Client: Let's begin with the surface the binder covers. The target is a cellulose binding domain-containing protein from Micromonospora, and the binder is a nanobody. What does the contact area look like?

Consultant: It is mostly strand surface with one loop residue, combining exposed tryptophans, small hydrophobic and hydroxyl-bearing side chains, and an acidic spot. Both structures and outcomes here are computed from models of the two proteins together, not measured.

Client: These are the two chains, each numbered sequentially from its first residue.
Target sequence: MNVLAPGGHRGLGVLGPPRRSPSPPASTCALRFSKDTDWGNGYVATVEIVNTGASALDGWTLTWTWPTGWQQVSSGWSANWSQVGTEVRVTSTPDNRRLAAGGGSTSAGFVGTYSGPNVLPGAFRLNGTVCTTR
Starting binder sequence: QVQLVESGGGLVQAGGSLRLSCAASGFTGPIYLMAWYRQAPGKEREWVAAIIIPADIIKYADSVKGRFTISRDNAKNTVYLQMNSLKPEDTAVYYCYVKSSRAYWGQGTQVTVSA

Predicted complex (target, then binder):
């Protein structure tokens, strides 16, 4: 097993200066999470996924972590939906896998259930990259 | 162009029945949710009943369970609300609500239940 001690063993800053300023914003996606009808222990919601990056996507995976252990995706549509523990995974279908650069978008929906406070996720990731929320 | 056409409202005595209809047309994508909301004078709009189409689930507000039945006709994109055992507190403007890529509201139909 290789044990690396980065950052401390070579001359700091000699050949690797600090990141150049300015850095462009890292956001290449936006996500809208919209709750709709709620009947007391469940609800309908939609997610709108927007590719705000410069490159088109062909295949996407949206993920988030529920803040609580009682929040569940009960069923979903317009994507492949799964949940393990608090981790939700939403993957593209052949019909919606292509998202054009600069604003290409798609939507998917689900029925959620809960037995305690129904708290919004703190972050959404598209292909591993944190999205802005809107 | 999307259109929601509501009908079936009116005046009825307590204990009576009414059937509301909402014909939805002009949608180019799938419809996910068909629902009824109502708004009584001086109150906020409240949800009454819904069909969640992809999940094949029907839900009702507690205040109407056992008295109201929501249904739909897939061939006509029409949603219905059968309202039985009506009470004066059911008096409101009833709104059709359809969710596809966006939410759409009907103009409302008045239901008045006299004592």
């Amino acid at each position: 097993m290789n044990v690396l001690a980065p950052g401390g063993h070579r001359g700091l800053g000699v050949l690797g200066p600090p990141r150049r300023s300015p850095s462009p914003p890292a956001s290449t996606c936006a996500l809208r999470f919209s709750k709709d009808t709620d009947w007391g222990n469940g609800y309908v919601a939609t997610v709108e996924i927007v590719n705000t990056g410069a490159s088109a996507l062909d295949g996407w995976t949206l993920t988030w972590t529920w803040p609580t252990g009682w929040q569940q995706v009960s069923s979903g549509w317009s994507a492949n939906w799964s949940q393990v523990g608090t981790e939700v995974r939403v993957t593209s279908t052949p019909d919606n896998r292509r998202l054009a650069a600069g604003g290409g978008s798609t939507s998917a929906g689900f029925v959620g259930t809960y037995s305690g406070p129904n708290v919004l996720p703190g972050a959404f990731r598209l292909n591993g990259t944190v999205c802005t929320t809107r | 162009q999307v259109q929601l056409v509501e009908s079936g409202g009116g005046l009825v005595q307590a204990g009576g029945s009414l059937r509301l209809s909402c014909a939805a047309s002009g949608f180019t994508g799938p419809i996910y949710l068909m629902a009824w909301y109502r708004q009584a004078p001086g109150k906020e709009r409240e949800w009454v009943a819904a069909i969640i189409i992809p999940a094949d689930i029907i839900k009702y507000a507690d205040s109407v369970k056992g008295r109201f039945t929501i249904s739909r006709d897939n061939a006509k994109n029409t949603v219905y609300l059968q309202m039985n055992s009506l009470k004066p507190e059911d008096t409101a403007v009833y709104y059709c609500y359809v969710k596809s890529s966006r939410a759409y509201w009907g103009q409302g139909t008045q239901v008045t239940v006299s004592a």

Consultant: On the target, Trp39, Val44 and Trp77 form the greasy part, Thr37 lies among them, and Asp36 supplies the negative charge. On the binder, Ile52 packs against all three greasy residues. Tyr32 and Pro54 sit on Trp77, Lys59 on Trp39, and Trp47 on Thr37 and Trp39. Tyr37 hydrogen-bonds to Thr37, while Tyr97 and Lys99 both engage Asp36. This starting design is the first incumbent.

Client: Round one is K99R, in CDR3. Lys99 forms a salt bridge with the target's Asp36. Does arginine change much?

Consultant: Hardly anything: binding is predicted to stay about level, so the incumbent stands. Arg99 keeps the salt bridge, and the binder's Leu33 now packs on Val44. Both side chains are positively charged, which probably explains the similar result.

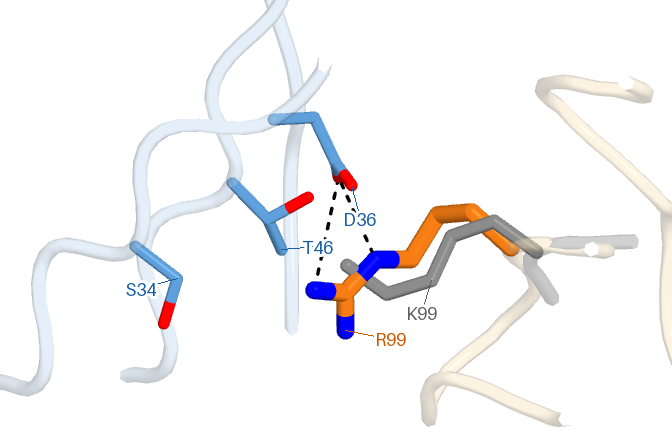
K99R in close-up, with the old side chain in gray, the new one in orange, and the target's Ser34, Asp36 and Thr46 in blue. Only one of the repeated predictions is pictured each time, with dashes for its possible hydrogen bonds; the text goes by what most predictions agree on, which may be fewer bonds.

Client: Next is P54A, in CDR2, again on the starting design. Pro54 packs on the target's Trp77.

Consultant: This mutation is computed to be neutral, and the incumbent is unchanged. Ala54 still packs on Trp77. Leu33 gains contact with Val44, Ile57 with Val111, and Lys99 a hydrogen bond to Thr46, yet none of this shifts the prediction. A small nonpolar residue seems sufficient here.

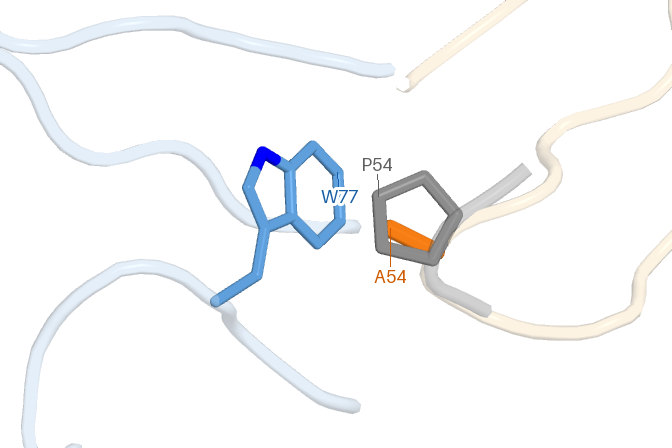
P54A in close-up beside the target's Trp77.

Client: The third round pairs Y32A, in CDR1, with K99R. Tyr32 packs on Trp77, and Lys99 has its salt bridge to Asp36.

Consultant: The pair is predicted to boost binding and becomes the incumbent. Ala32 still reaches Trp77, Arg99 both packs on Asp36 and keeps the salt bridge, and Leu33 packs on Val44. Since K99R alone made little difference, the gain probably depends on Y32A, either by itself or together with the arginine. Perhaps the smaller side chain eases the fit.

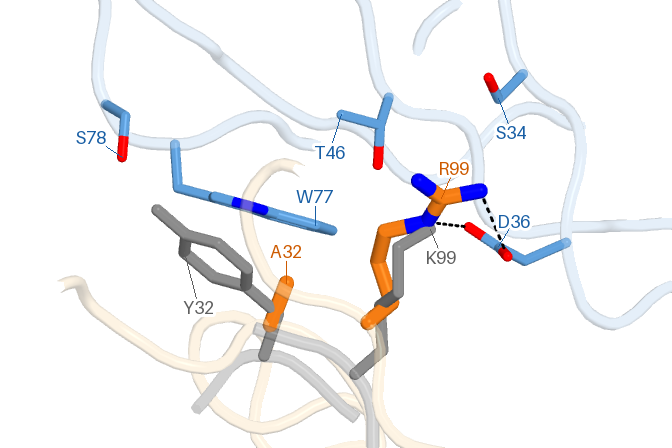
Y32A and K99R in close-up, with the target's Ser34, Asp36, Thr46, Trp77 and Ser78.

Client: Now two CDR2 mutations together, A50T and I57F. Ala50 packs on the target's Thr37, and Ile57 only grazes Val111.

Consultant: Together they are predicted to destabilize the complex severely, so the incumbent stays. The model no longer places the binder with confidence, leaving no reliable contacts to read. Both replacements are larger, so crowding is a fair guess, but the two effects can't be separated.

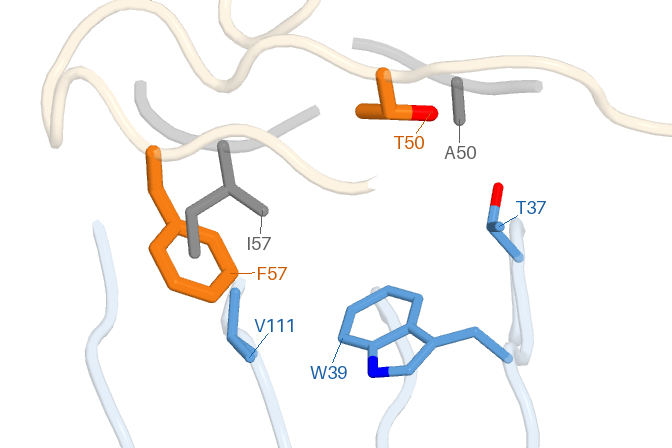
A50T and I57F in close-up, near the target's Thr37, Trp39 and Val111.

Client: What about S100P, in CDR3? Ser100 makes only slight contact with the target's Thr46.

Consultant: It is computed to be unfavorable, by a clear margin, and is not kept. Pro100 has no lasting contact with the target. Leu33 also loses Val44, although Ile57 picks up Val111. Proline is rigid, so it may hold the loop in a less suitable shape.

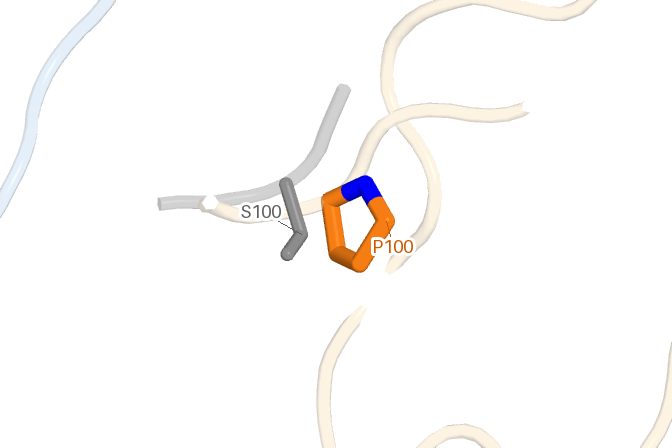
S100P in close-up, with no target residue near enough to be drawn.

Client: Then R99M, at the arginine the incumbent now carries. Arg99 packs on Asp36 and forms a salt bridge with it.

Consultant: This mutation is predicted to diminish binding drastically, and the incumbent remains. The modeled complex loses its confident arrangement. Methionine is long but uncharged, so it cannot answer the negative charge of Asp36, which is the likely reason.

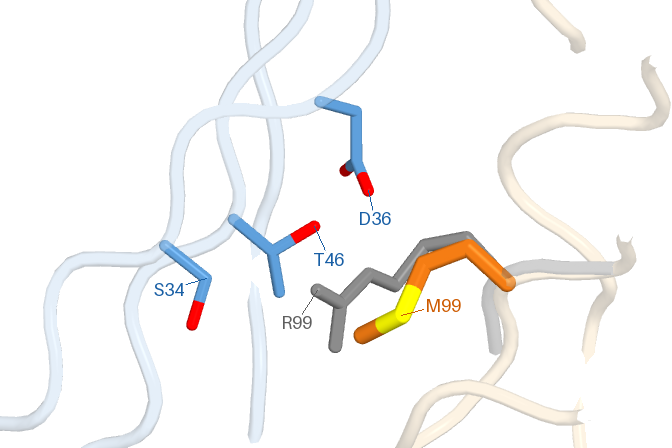
R99M laid onto the earlier design's pose, with the target's Ser34, Asp36 and Thr46.

Client: A55E is next, in CDR2. Ala55 lightly touches the target's Ser75, Trp77 and Val111.

Consultant: The complex is predicted to be strongly destabilized, so Ala55 stays. Glu55 does form a hydrogen bond to Ser75, but Arg99 no longer packs on Asp36. Placing a charged group beside Trp77 and Val111 probably costs more than one hydrogen bond returns.

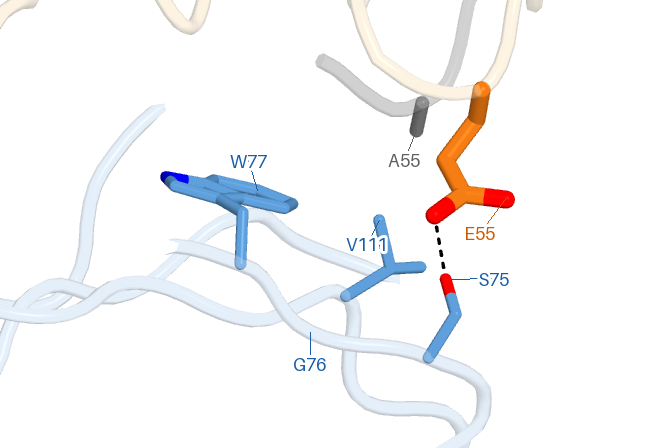
A55E in close-up, with the target's Ser75, Gly76, Trp77 and Val111.

Client: The next round joins P54V to S100T. Pro54 packs on Trp77, and Ser100 just brushes Thr46.

Consultant: The combination is computed to be highly unfavorable, and it is dropped. Val54 still packs on Trp77, but Thr100 has no steady contact and Arg99 loses its packing on Asp36. Those changes look too modest for so large a drop, and the contacts don't show which mutation is responsible.

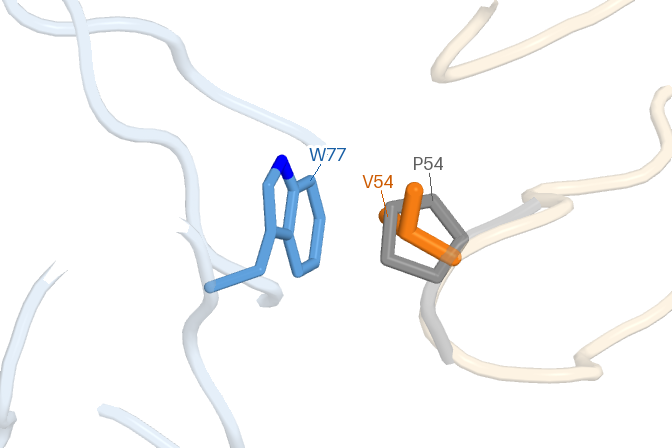
P54V in close-up beside the target's Trp77.

Client: Now three together: L33Y and A35I in CDR1, with K59Y in CDR2. Leu33 packs on Val44, Ala35 lightly touches Thr37, and Lys59 packs on Trp39.

Consultant: Binding is predicted to diminish greatly, and the incumbent holds. No dependable arrangement of the complex survives. All three side chains change at once, so no single one can be blamed, though added bulk at positions 33 and 35 may be hard to accommodate.

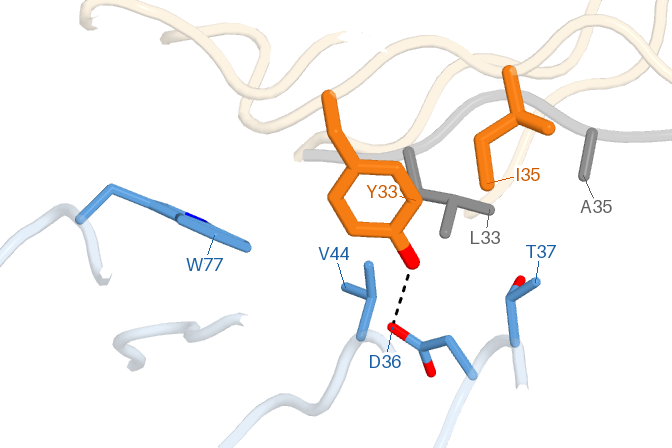
L33Y and A35I in close-up, with the target's Asp36, Thr37, Val44 and Trp77.

Client: S101G removes a side chain in CDR3. Ser101 has only slight contact with the target's Thr46 and Ser107.

Consultant: It is predicted to stabilize the complex, and Gly101 joins the incumbent. Its own light contacts are unchanged. The differences are nearby: Arg99 adds a hydrogen bond to Thr46, and Tyr37 trades its hydrogen bond to Thr37 for one to the backbone of Asp36. Glycine's small size and flexibility may help the loop settle.

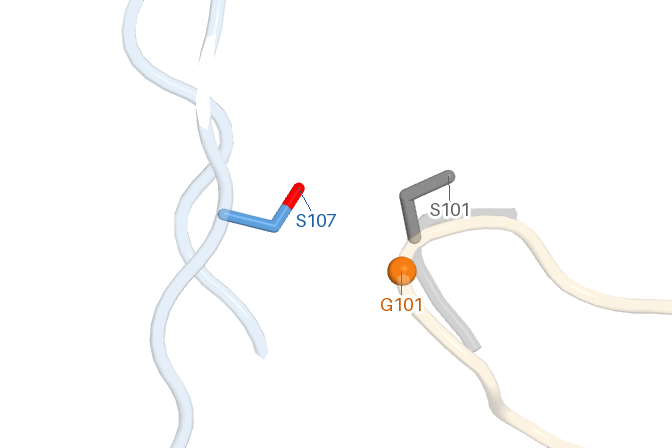
S101G in close-up beside the target's Ser107.

Client: This round combines A32L, I57L and G101E. Ala32 packs on Trp77, Ile57 grazes Val111, and Gly101 lightly touches Thr46 and Ser107.

Consultant: As a set, they are computed to be unfavorable, and the incumbent stays. Leu57 gains packing on Trp39 and Val111, but Leu32 only skims Thr46 and Trp77, and Glu101 has no steady contact. Arg99 loses Thr46, and Tyr37 returns to Thr37. An acid so near Arg99 may draw it away, but the trio hides each mutation's share.

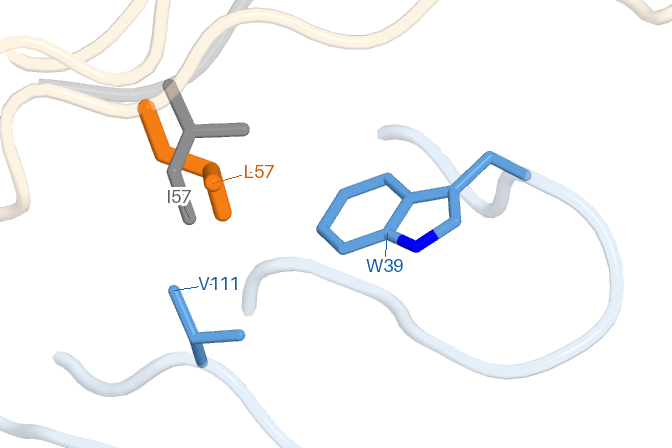
I57L in close-up, with the target's Trp39 and Val111.

Client: Another trio: L33G, P54S and Y97F. Leu33 packs on Val44, Pro54 on Trp77, and Tyr97 both packs on Asp36 and hydrogen-bonds to it.

Consultant: The trio is predicted to destabilize the complex severely and is rejected. The model finds no trustworthy placement. Glycine gives up leucine's greasy bulk, and phenylalanine lacks the hydroxyl needed for tyrosine's hydrogen bond. Either loss could matter, but they aren't tested apart here.

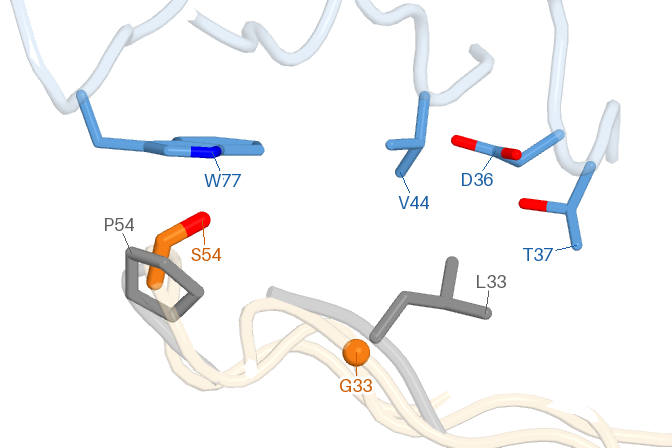
L33G and P54S laid onto the earlier design's pose, with the target's Asp36, Thr37, Val44 and Trp77.

Client: L33R changes Leu33 alone, the residue packed on Val44.

Consultant: This one is predicted to diminish binding sharply, and leucine remains. Confidence in the modeled complex disappears. A long, charged side chain is a poor match for greasy Val44, and with no other mutation present, the loss belongs to this position.

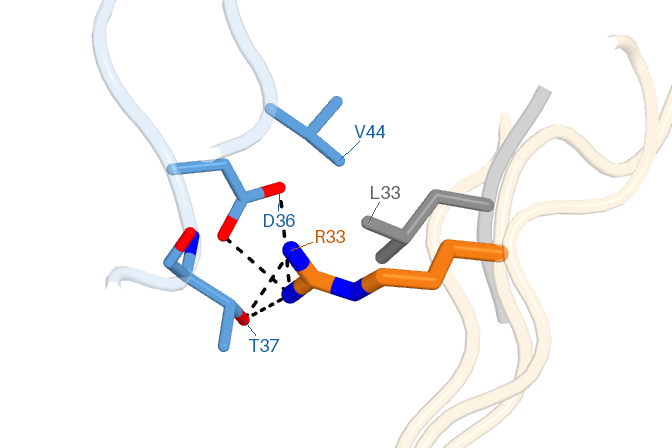
L33R in close-up, with the target's Asp36, Thr37 and Val44.

Client: Next come L33V and A55T. Leu33 packs on Val44, while Ala55 lightly touches Ser75, Trp77 and Val111.

Consultant: The pair is computed to be very unfavorable, so neither is kept. Val33 still packs on Val44, but Thr55 retains only a light touch on Ser75, and Arg99 loses its contacts with Thr46. Less greasy contact on both sides may contribute, in proportions this round can't settle.

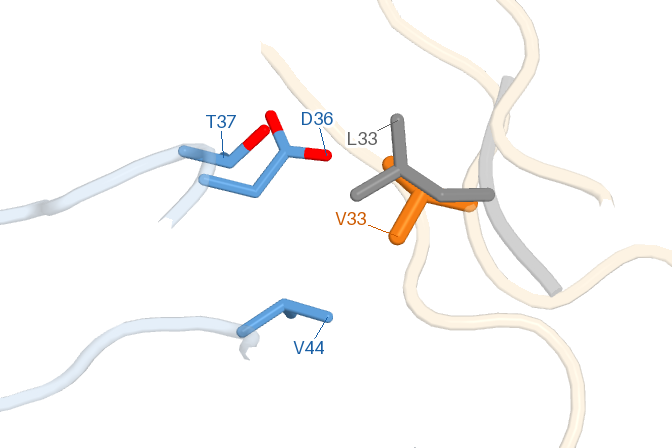
L33V in close-up, with the target's Asp36, Thr37 and Val44.

Client: D56S is in CDR2, where Asp56 has no steady contact with the target.

Consultant: Predicted binding is essentially unchanged, and the incumbent stays as it is. Ser56 has no steady contact either, which fits a position that contributes little directly.

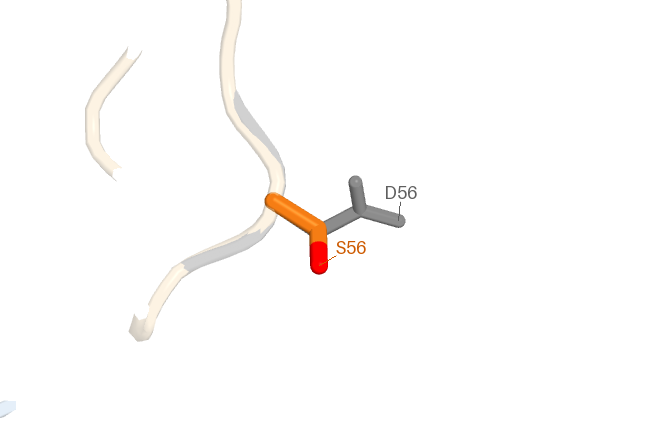
D56S in close-up, with no target residue near enough to be drawn.

Client: Now L33Y with K59F. Leu33 packs on Val44, and Lys59 on Trp39.

Consultant: They are predicted to destabilize the complex badly, and the incumbent survives. Again the model offers no confident placement. Tyrosine may be too bulky beside Val44, but the change at Lys59 could share the blame.

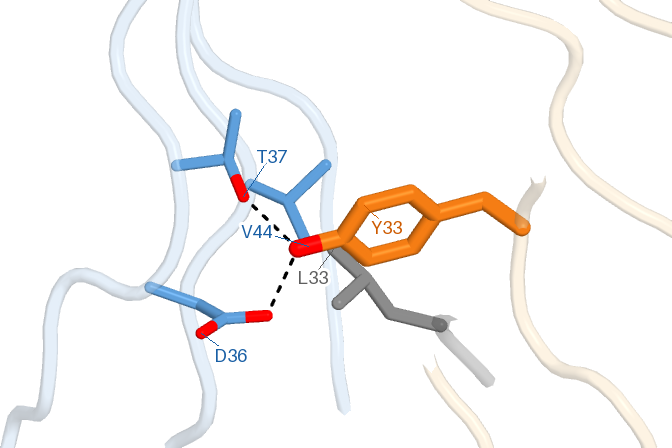
L33Y in close-up, with the target's Asp36, Thr37 and Val44.

Client: Another triple: G29S in CDR1, with P54A and A55V in CDR2. Gly29 has no steady contact, Pro54 packs on Trp77, and Ala55 lightly touches Ser75, Trp77 and Val111.

Consultant: The triple is predicted to boost binding and becomes the incumbent. Ser29 still has no steady contact, and Ala54 keeps Trp77. Val55 now packs properly on Trp77, a plausible source of the gain because valine adds greasy surface. P54A was neutral in the starting design, but the three aren't separated here.

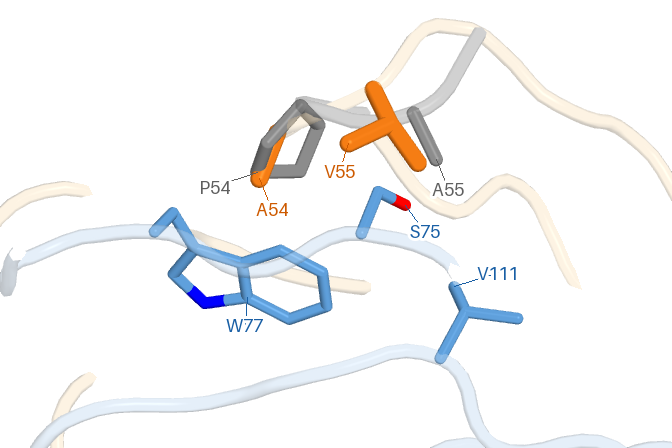
P54A and A55V in close-up, with the target's Ser75, Trp77 and Val111.

Client: And L33V by itself, on this new incumbent? Leu33 now packs on both Thr37 and Val44.

Consultant: It is computed to be unfavorable, plainly so, and leucine stays. Val33 holds on to Val44 but loses Thr37. The shorter side chain probably fills the space less well.

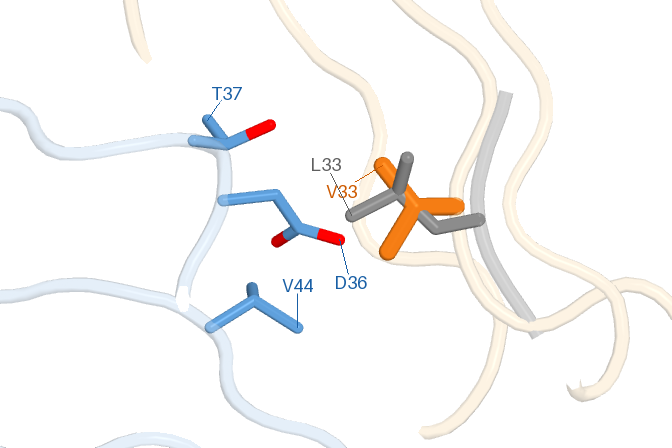
L33V in close-up, with the target's Asp36, Thr37 and Val44.

Client: Which design finishes as the overall best?

Consultant: The one carrying G29S, Y32A, P54A, A55V, K99R and S101G. It is predicted to bind far better than the starting design, and its modeled interface is confident.
Final binder sequence: QVQLVESGGGLVQAGGSLRLSCAASGFTSPIALMAWYRQAPGKEREWVAAIIIAVDIIKYADSVKGRFTISRDNAKNTVYLQMNSLKPEDTAVYYCYVRSGRAYWGQGTQVTVSA

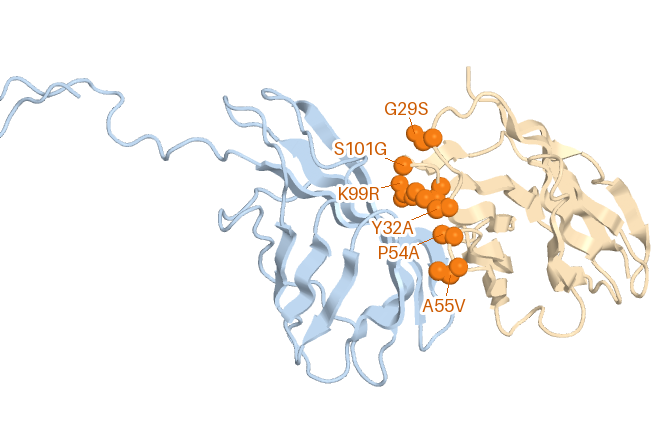
The whole final complex, with the target in pale blue, the binder in pale orange, and the side chains that differ from the start as orange spheres.

Client: So what does this target want from a binder?

Consultant: The predictions favor a greasy patch with a positive charge at its edge. Position 99 needs that charge to meet Asp36: lysine and arginine score alike in the starting design, while methionine fails. Position 33 wants leucine against Val44 and Thr37. Arginine and valine each lose on their own, and tyrosine and glycine appear only in losing combinations.

Around Trp77, small nonpolar side chains look best: alanine at 32, proline or alanine at 54, and probably valine at 55, where glutamate is strongly disfavored. Glycine suits 101, and proline should be avoided at 100. Ile52 and Trp47 supply further packing, and Tyr37 a hydrogen bond, but none of these three is tested. Keeping Lys59 on Trp39 and Tyr97 on Asp36 is prudent, though their replacements fail only alongside other mutations. The same doubt covers extra bulk at 35, 50 and 57. Position 56 seems free to vary, at least between aspartate and serine.